# Editing a nanobody against the ribonuclease P protein component

The target is the protein component of ribonuclease P from Eubacteriales, part of the enzyme that trims the 5′ ends of precursor tRNAs.

Target sequence: MKKILTLKKNYEFRYVLNKGKVYYGNQIIVYINKNKKYTNILGIAINTKLGKAVRRNRVKRLIRENYRIINKDIEQGYNIVFLWNKNINIKQANYFEIKKDMKNIFKRAKLM

Starting nanobody sequence: QVQLQESGGGLVQAGGSLRLSCAASGRTSSISAMGWFRQAPGKEREFVAAIFSEDGGTYDADSVKGRFAISRDNAKNTVYLQMNSLKPEDTAVYYCAATSSESFRLISSEFDYWGQGTQVTVSS

Predicted starting complex, target first:
């Protein structure tokens, strides 16, 4: 099973969030920027003001689980950063809503 | 509480240069990023440039890339915007802004503290 490659440095997140294209879902927001590699690279940035650590970590897990599956069926070569939509209570995070958002966003971005 | 004081605005001919300064005071140790936004009459406030406290990394809007440079002096708490090759479309009120948030997005809603603004006018 292939390991999910992730962004490591804050400046990598900053670049995608400030130079990439943005797509809005119901629960998640996704920024996408083409990279110079052969693979997609994942970032997840959940603002600490949105909830306690246990809540934020649950959201990260739900995003990561959905991404692990969906990433097999999308175009490669992009840095992809997920944010939580601040208008949605973080306690309402839902695996199937995130899945729907993710698929819809990747279709709109022409990665799927 | 953080207070921001801008200076250096004015009137300049197209092709000219200006240097804006912004001094921060108060609880400045909590600042994670400082930067500049601008607002032309009838338009939304737009991002210009920012510098992050963590690593000194800088970001500029595409509309000013290669012409404007943000910097921070060694004494801390002051950032500068060097504006070169000015165009009439750079005419706006320029606002210094700062955030204590760990946000990575450089949009106006992510900044907590704002200066009063300084007018920059570029004549053709």
């Amino acid at each position: 099973m292939k390991k999910i490659l992730t962004l490591k440095k804050n400046y990598e997140f900053r670049y995608v969030l400030n130079k990439g294209k943005v797509y809005y879902g119901n629960q998640i927001i996704v920024y996408i920027n083409k990279n110079k590699k052969y693979t997609n690279i994942l970032g997840i940035a959940i603002n600490t003001k949105l909830g306690k650590a246990v809540r934020r970590n649950r959201v990260k897990r739900l995003i990561r689980e959905n991404y692990r599956i969906i990433n097999k069926d999308i175009e490669q070569g992009y840095n992809i950063v997920f944010l939580w939509n601040k208008n949605i209570n973080i306690k309402q995070a839902n695996y199937f809503e995130i899945k729907k958002d993710m698929k819809n966003i990747f279709k709109r971005a022409k990665l799927m | 509480q953080v207070q921001l004081q801008e200076s250096g605005g004015g009137l300049v001919q197209a092709g000219g240069s200006l240097r804006l300064s912004c001094a921060a005071s108060g609880r400045t140790s909590s600042i994670s990023a400082m930067g500049w936004f601008r607002q032309a009459p009838g338009k939304e406030r737009e991002f210009v440039a920012a510098i992050f406290s963590e690593d000194g990394g800088t970001y500029d809007a595409d509309s000013v890339k290669g012409r404007f440079a943000i910097s921070r002096d060694n004494a801390k708490n002051t950032v500068y915007l060097q504006m070169n090759s000015l165009k009439p479309e750079d005419t706006a009120v320029y606002y210094c802004a700062a955030t204590s948030s760990e946000s990575f997005r450089l949009i106006s809603s992510e900044f907590d503290y704002w200066g009063q603004g300084t007018q920059v006018t570029v004549s053709s």

The site centres on a helical stretch of the target from N10 to K19, which mixes basic, amide and hydrophobic side chains. It also takes in strand residues Y31 and L83 and the segment from N47 to K49.

In the starting binder, CDR2 residues F52 and Y59 lie against target R14, while E54 and D55 form salt bridges with it. Framework residues D60 and D62 meet target K19, and CDR3 contributes F104, R105 and L106.

All structures and outcomes here come from computed models of the complex, with nothing measured. Each trial edits the best design so far, called the reference, and is compared with it.

## Trial 1: F104→W

With F104→W in CDR3, predicted binding is about the same. The phenylalanine touches target N10, F13, R14, L17 and A45, whereas the tryptophan rests against only R14 and L17. Both form a backbone hydrogen bond to target N18. The larger ring seems to be tolerated without adding anything here, and the starting design remains the reference.

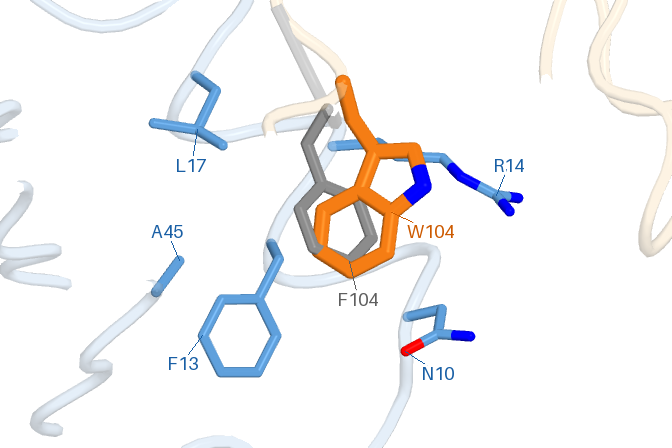
F104→W with target N10, F13, R14, L17 and A45, showing the old side chain in gray, the new one in orange and target residues in blue. Here and below, any dashes link polar atoms that lie close in one sampled model; the text goes by what most predictions agree on, which may be fewer bonds.

## Trial 2: Y59→L + L106→K

Combining Y59→L in CDR2 with L106→K in CDR3 gives a far poorer predicted binder. In the reference, Y59 lies against target R14, and L106 touches target N18 and hydrogen-bonds to it through the backbone. The variant cannot be placed reliably, so its contacts are unknown. Losing a ring or adding positive charge beside a basic helix could each be responsible.

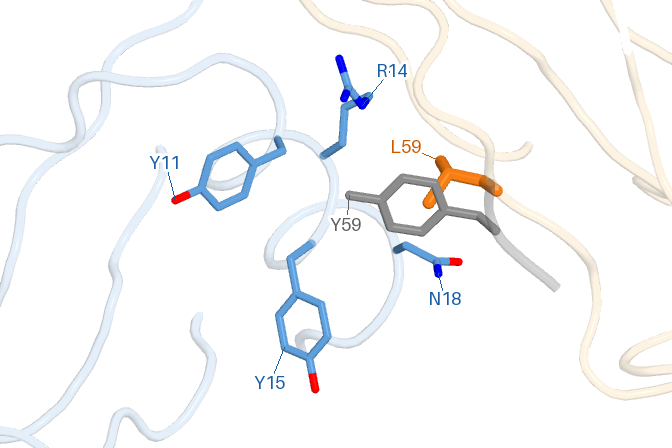
Y59→L with target Y11, R14, Y15 and N18.

## Trial 3: F104→M + L106→N

The CDR3 edits F104→M + L106→N are predicted to destabilize the complex greatly. Both original residues hold target N18 through backbone hydrogen bonds, and F104 also covers the hydrophobic F13 and L17 of the target. No dependable binding arrangement emerges for the variant. A flexible methionine and a polar asparagine may cover this surface less well, though their effects cannot be separated.

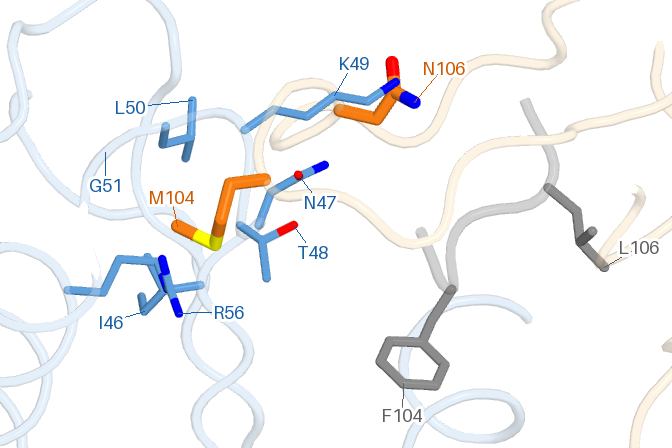
F104→M + L106→N, laid onto the reference pose, with target I46, N47, T48, K49, L50, G51 and R56.

## Trial 4: F52→W + L106→F

After F52→W in CDR2 and L106→F in CDR3, predicted binding is much weaker. F52 originally sits against target R14 and L106 against target N18, but the variant's position is uncertain. Both replacements are bulkier, so crowding along the helix is a plausible cause.

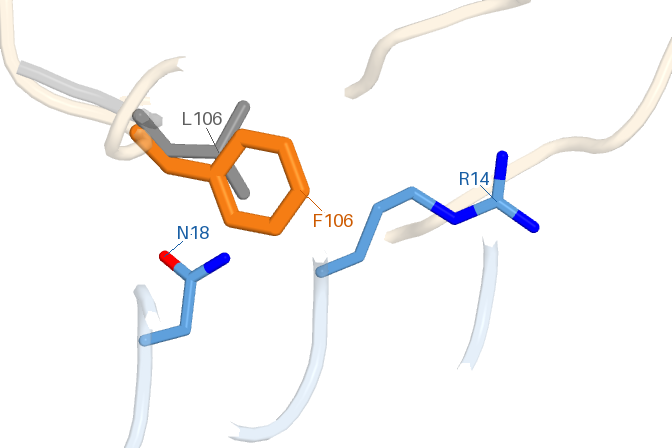
L106→F with target R14 and N18.

## Trial 5: Y59→V + S103→A

Y59→V + S103→A makes a far poorer predicted binder, with no trustworthy placement on the target. Y59 contacts target R14 in the reference, while S103 in CDR3 has no consistent partner. A short, branched valine may fail to reach the arginine, although removing the serine hydroxyl could also alter the loop.

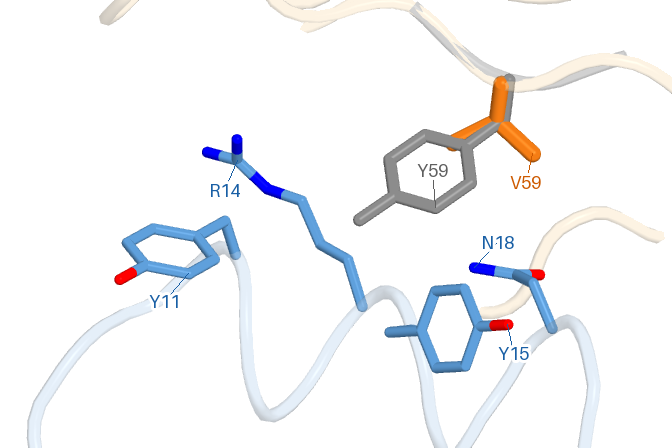
Y59→V, laid onto the reference pose, with target Y11, R14, Y15 and N18.

## Trial 6: F52→Y + S101→N

With F52→Y + S101→N, predicted binding is much weaker. In the reference, F52 leans on target R14, and S101 in CDR3 only grazes target K49. The edits add a hydroxyl to the ring and replace a small side chain with an amide. The modelled complex is too uncertain to show which change is at fault.

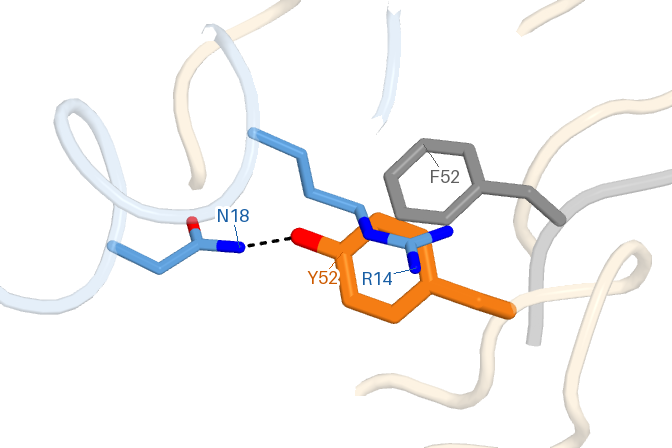
F52→Y with target R14 and N18.

## Trial 7: S101→H + L106→K

S101→H + L106→K, both in CDR3, is predicted to destabilize the complex severely. The serine's glancing contact with target K49 and the leucine's contact with target N18 give way to an unresolved arrangement. As in trial 2, a lysine at 106 might be repelled by basic target residues such as K19, but the larger histidine may also contribute.

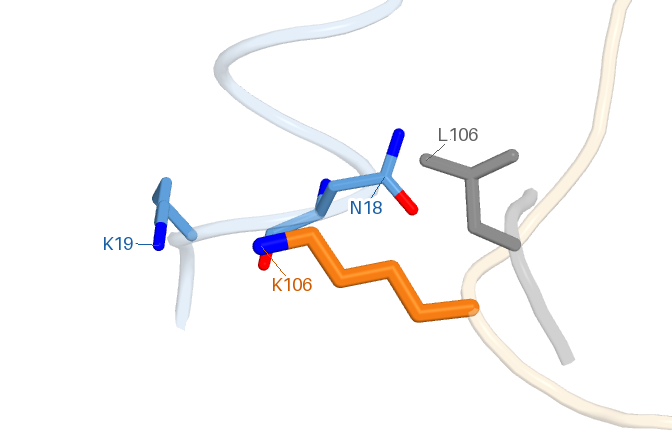
L106→K, laid onto the reference pose, with target N18 and K19.

## Trial 8: S101→Q

On its own, S101→Q yields a far poorer predicted binder that cannot be positioned reliably. The serine's faint contact with target K49 does not explain so large a loss. One possibility is that CDR3 needs a small residue here to keep its shape, which would also fit the asparagine and histidine variants.

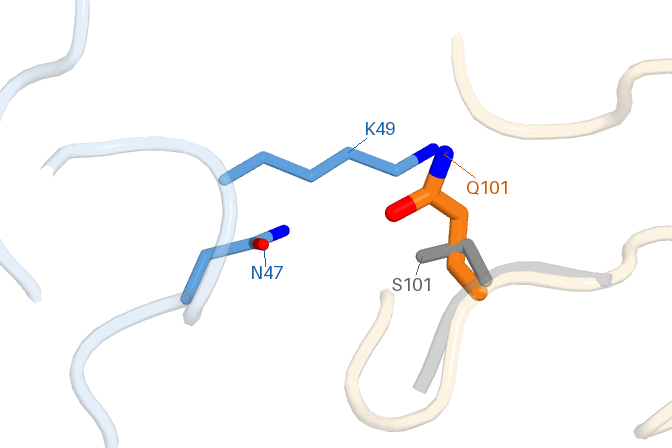
S101→Q, laid onto the reference pose, with target N47 and K49.

## Trial 9: G57→Q

With G57→Q in CDR2, predicted binding is stronger. Glycine makes no lasting contact, whereas glutamine hydrogen-bonds to target R14. Binder Y59 also gains a contact with target K19. The glutamine probably helps by reaching across a gap and offering its amide oxygen to the arginine's hydrogen-bond donors. This variant becomes the reference.

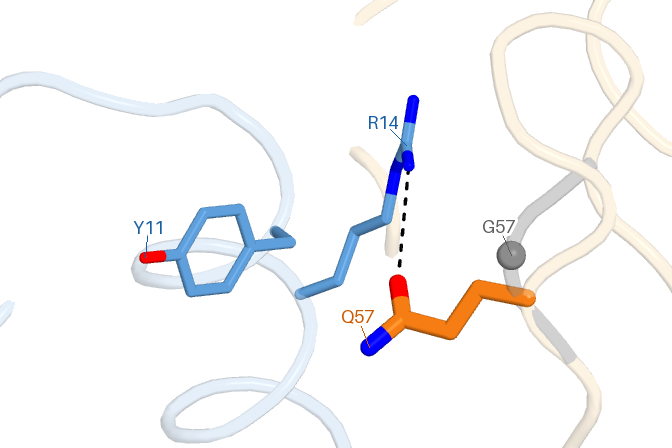
G57→Q with target Y11 and R14.

## Trial 10: D55→E

D55→E in CDR2 is predicted to destabilize the complex greatly. The aspartate forms a salt bridge with target R14, and the glutamate variant has no well-defined placement. Because the charge is unchanged and the side chain is only one methylene longer, the result suggests that reach and geometry matter here. D55 stays.

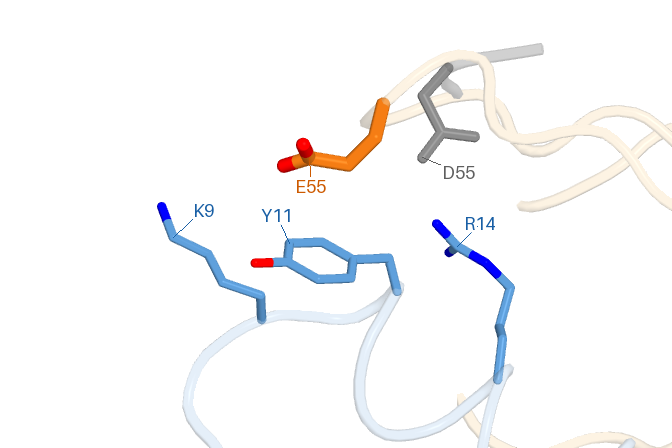
D55→E with target K9, Y11 and R14.

## Trial 11: Y59→F + E110→D

Y59→F in CDR2 together with E110→D in CDR3 gives a far better predicted binder. In the reference, Y59 touches target R14, N18 and K19 and hydrogen-bonds to the backbone of Y15. F59 gives up that bond and lies against Y15, keeping the other contacts. E110 brushes target N47, while D110 has no regular partner.

Elsewhere, binder Q57 gains a hydrogen bond to the backbone of target Y11 and settles against R14, and binder D60 regains a backbone hydrogen bond to target K19. Removing the hydroxyl may let CDR2 seat more closely, although this trial does not isolate either edit. Both are carried forward.

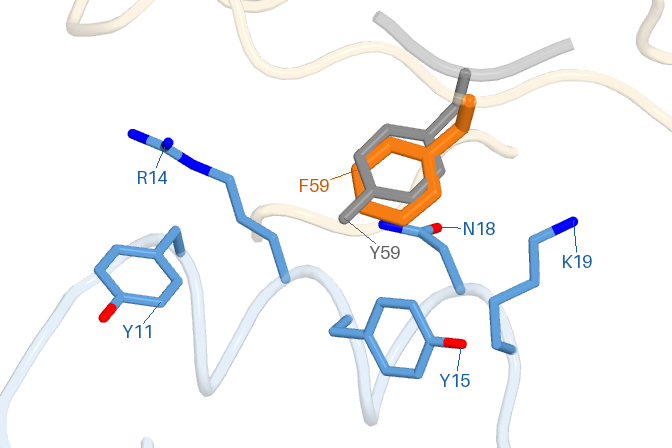
Y59→F with target Y11, R14, Y15, N18 and K19.

## Trial 12: E54→K + Q57→D

The CDR2 pair E54→K + Q57→D makes predicted binding much weaker. In the reference, E54 has a hydrogen bond to target N10 and a salt bridge with R14, and Q57 bonds to target R14 and the Y11 backbone. The new contacts cannot be read with confidence. Lysine probably opposes the arginine's charge, and the shorter aspartate may not reach the glutamine's partners.

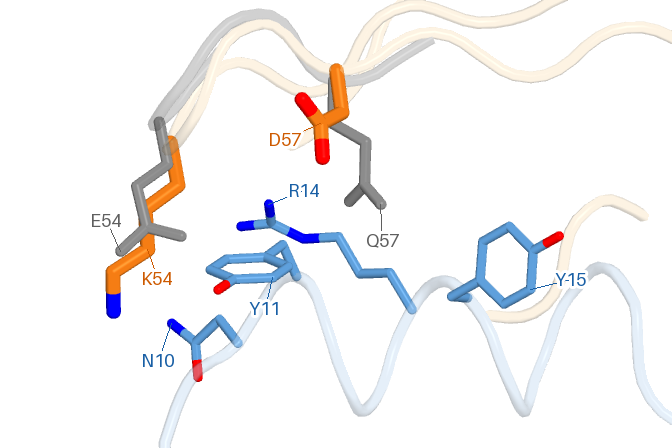
E54→K + Q57→D, laid onto the reference pose, with target N10, Y11, R14 and Y15.

## Trial 13: E54→A + L106→F

E54→A + L106→F produces a far poorer predicted binder whose placement is uncertain. Alanine cannot reproduce the glutamate's polar bonds to target N10 and R14, and phenylalanine adds bulk where leucine meets target N18. Either could account for the loss.

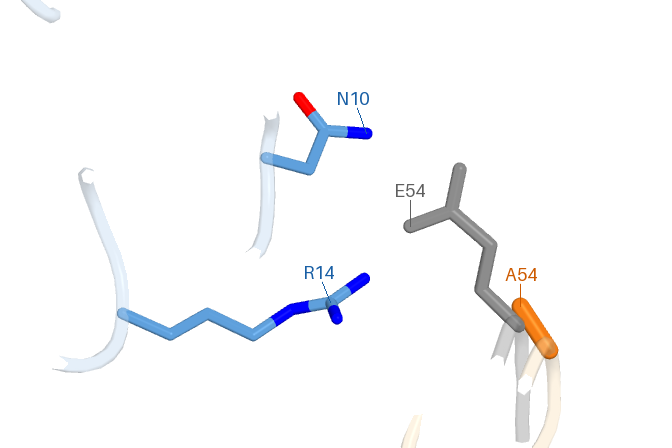
E54→A, laid onto the reference pose, with target N10 and R14.

## Trial 14: L106→I

With L106→I alone, predicted binding is weaker. Isoleucine keeps both the packing and the backbone hydrogen bond with target N18, and binder R105 gains a hydrogen bond to target Y31, so the contacts do not explain the decline. Branching closer to the backbone may suit this loop less well. L106 is retained.

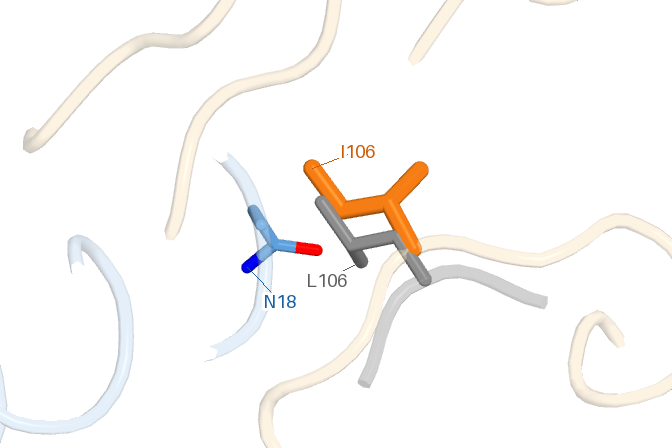
L106→I with target N18.

## Trial 15: F59→Y + E102→W

F59→Y + E102→W is predicted to destabilize the complex greatly. The restored tyrosine touches only target R14, losing Y15, N18 and K19. In CDR3, position 102 trades a hydrogen bond to target T48 for contact with F13 and A45, and binder D112 gains a salt bridge with target K49.

Meanwhile, binder E54 no longer nestles against target R14, and Q57 loses its hold on target Y11. The CDR3 gains apparently cannot offset a looser CDR2. This fits a preference for phenylalanine at 59, though the tryptophan could also shift the binder.

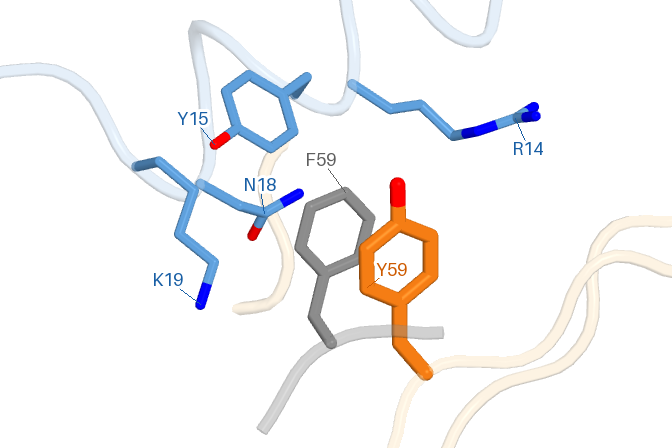
F59→Y with target R14, Y15, N18 and K19.

## Trial 16: F59→Y + L106→K

After F59→Y + L106→K, predicted binding is much weaker. Both original residues touch target N18, and F59 also spans R14, Y15 and K19. The variant finds no reliable position. Each replacement has appeared in an earlier unfavorable pair, so the hydroxyl, the positive charge or both may be responsible.

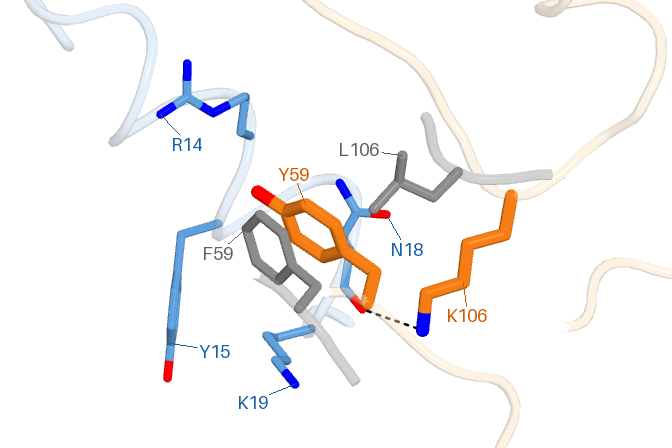
F59→Y + L106→K with target R14, Y15, N18 and K19.

## Trial 17: S32→D + F104→W

S32→D in CDR1 with F104→W in CDR3 gives a better predicted binder. W104 keeps the phenylalanine's contacts with target N10, F13 and R14 and the backbone bond to N18, and adds L17, which F104 does not reach in this reference. Neither residue at 32 contacts the target consistently, and binder Q57 loses its hydrogen bond to target R14.

F104→W made no clear difference in trial 1. The broader ring may fit better after the intervening edits, or D32 may attract the basic target from a distance. Both edits enter the reference.

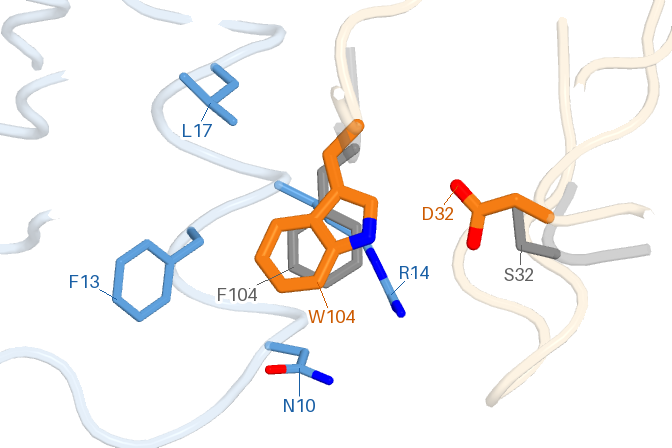
S32→D + F104→W with target N10, F13, R14 and L17.

## Trial 18: E54→Q + F59→L

With E54→Q + F59→L in CDR2, predicted binding is much weaker. Q54 hydrogen-bonds to target N10 and R14 but lacks the glutamate's salt bridge and close packing. L59 still meets target R14 and N18 but loses Y15 and K19. Binder Q57 recovers its bond to target R14, which apparently cannot make up for the lost charge, the smaller hydrophobic surface or both.

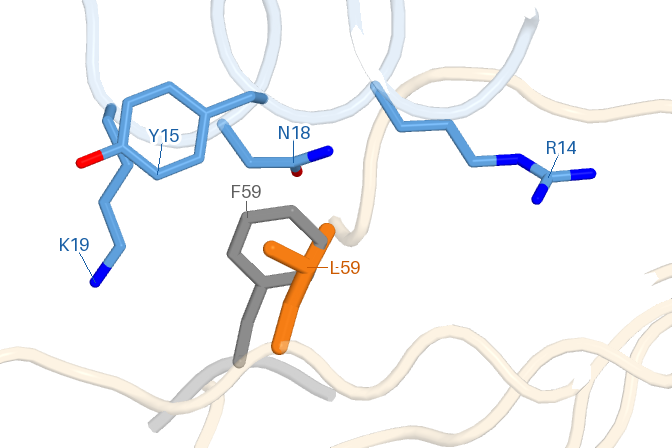
F59→L with target R14, Y15, N18 and K19.

## Trial 19: W104→Y + L106→M

The CDR3 edits W104→Y + L106→M are predicted to destabilize the complex severely. Y104 retains target R14, L17 and the backbone bond to N18, but loses N10 and F13. M106 makes the same contacts as leucine. Binder Q57 regains its bond to target R14, while E54 loses its packing there. Reduced coverage of the helix is a plausible cause, but the methionine may matter too, since trial 14 showed a loss at 106 with its contacts intact.

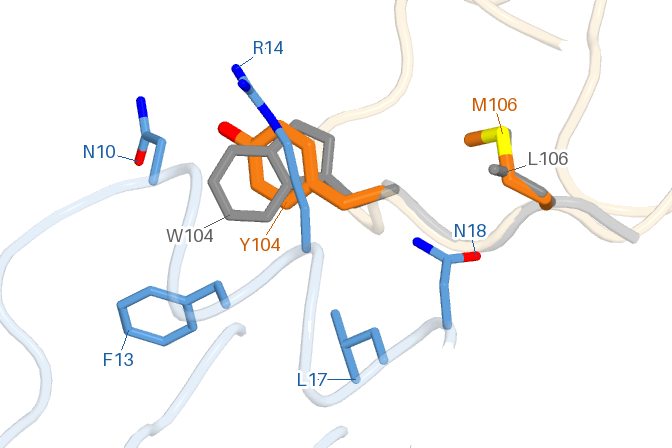
W104→Y + L106→M with target N10, F13, R14, L17 and N18.

## The final design: S32→D + G57→Q + Y59→F + F104→W + E110→D

The best design overall comes from trial 17. It is a far better predicted binder than the starting nanobody, and its interface is modelled with confidence.

Final sequence: QVQLQESGGGLVQAGGSLRLSCAASGRTSSIDAMGWFRQAPGKEREFVAAIFSEDGQTFDADSVKGRFAISRDNAKNTVYLQMNSLKPEDTAVYYCAATSSESWRLISSDFDYWGQGTQVTVSS

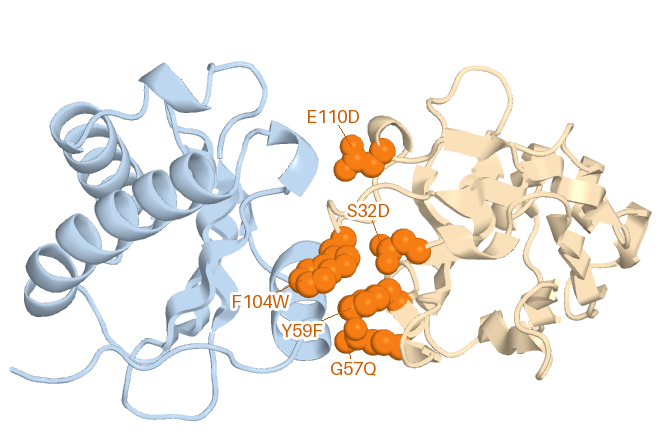
The whole final complex, with the target in pale blue, the binder in pale orange and side chains that differ from the start as orange spheres.

## What this target wants from a binder

The predictions favor a binder that surrounds target R14 with acidic and aromatic side chains. In CDR2, that means glutamate at 54 and aspartate at 55 for salt bridges, phenylalanine at 52 against the arginine, and glutamine at 57 reaching target Y11 and R14. Phenylalanine at 59 extends the contact over target Y15, N18 and K19, with framework D60 and D62 also holding K19.

In CDR3, the models favor a large, mostly nonpolar ring at 104, tryptophan or phenylalanine, and leucine at 106, both with backbone hydrogen bonds to target N18. Serine is preferred at 101. Binder E102 bonds to target T48 and R105 lies against target Y31 and L83, though neither was tested alone. D32 and D110 make no steady contacts, and their separate value is unknown.

The predictions argue against lengthening D55, enlarging S101 or changing the branching of L106. Less directly, because the evidence comes from paired edits, they also disfavor removing or reversing the charge at 54, enlarging the ring at 52, using tyrosine or an aliphatic residue at 59, and placing charge or extra bulk at 106.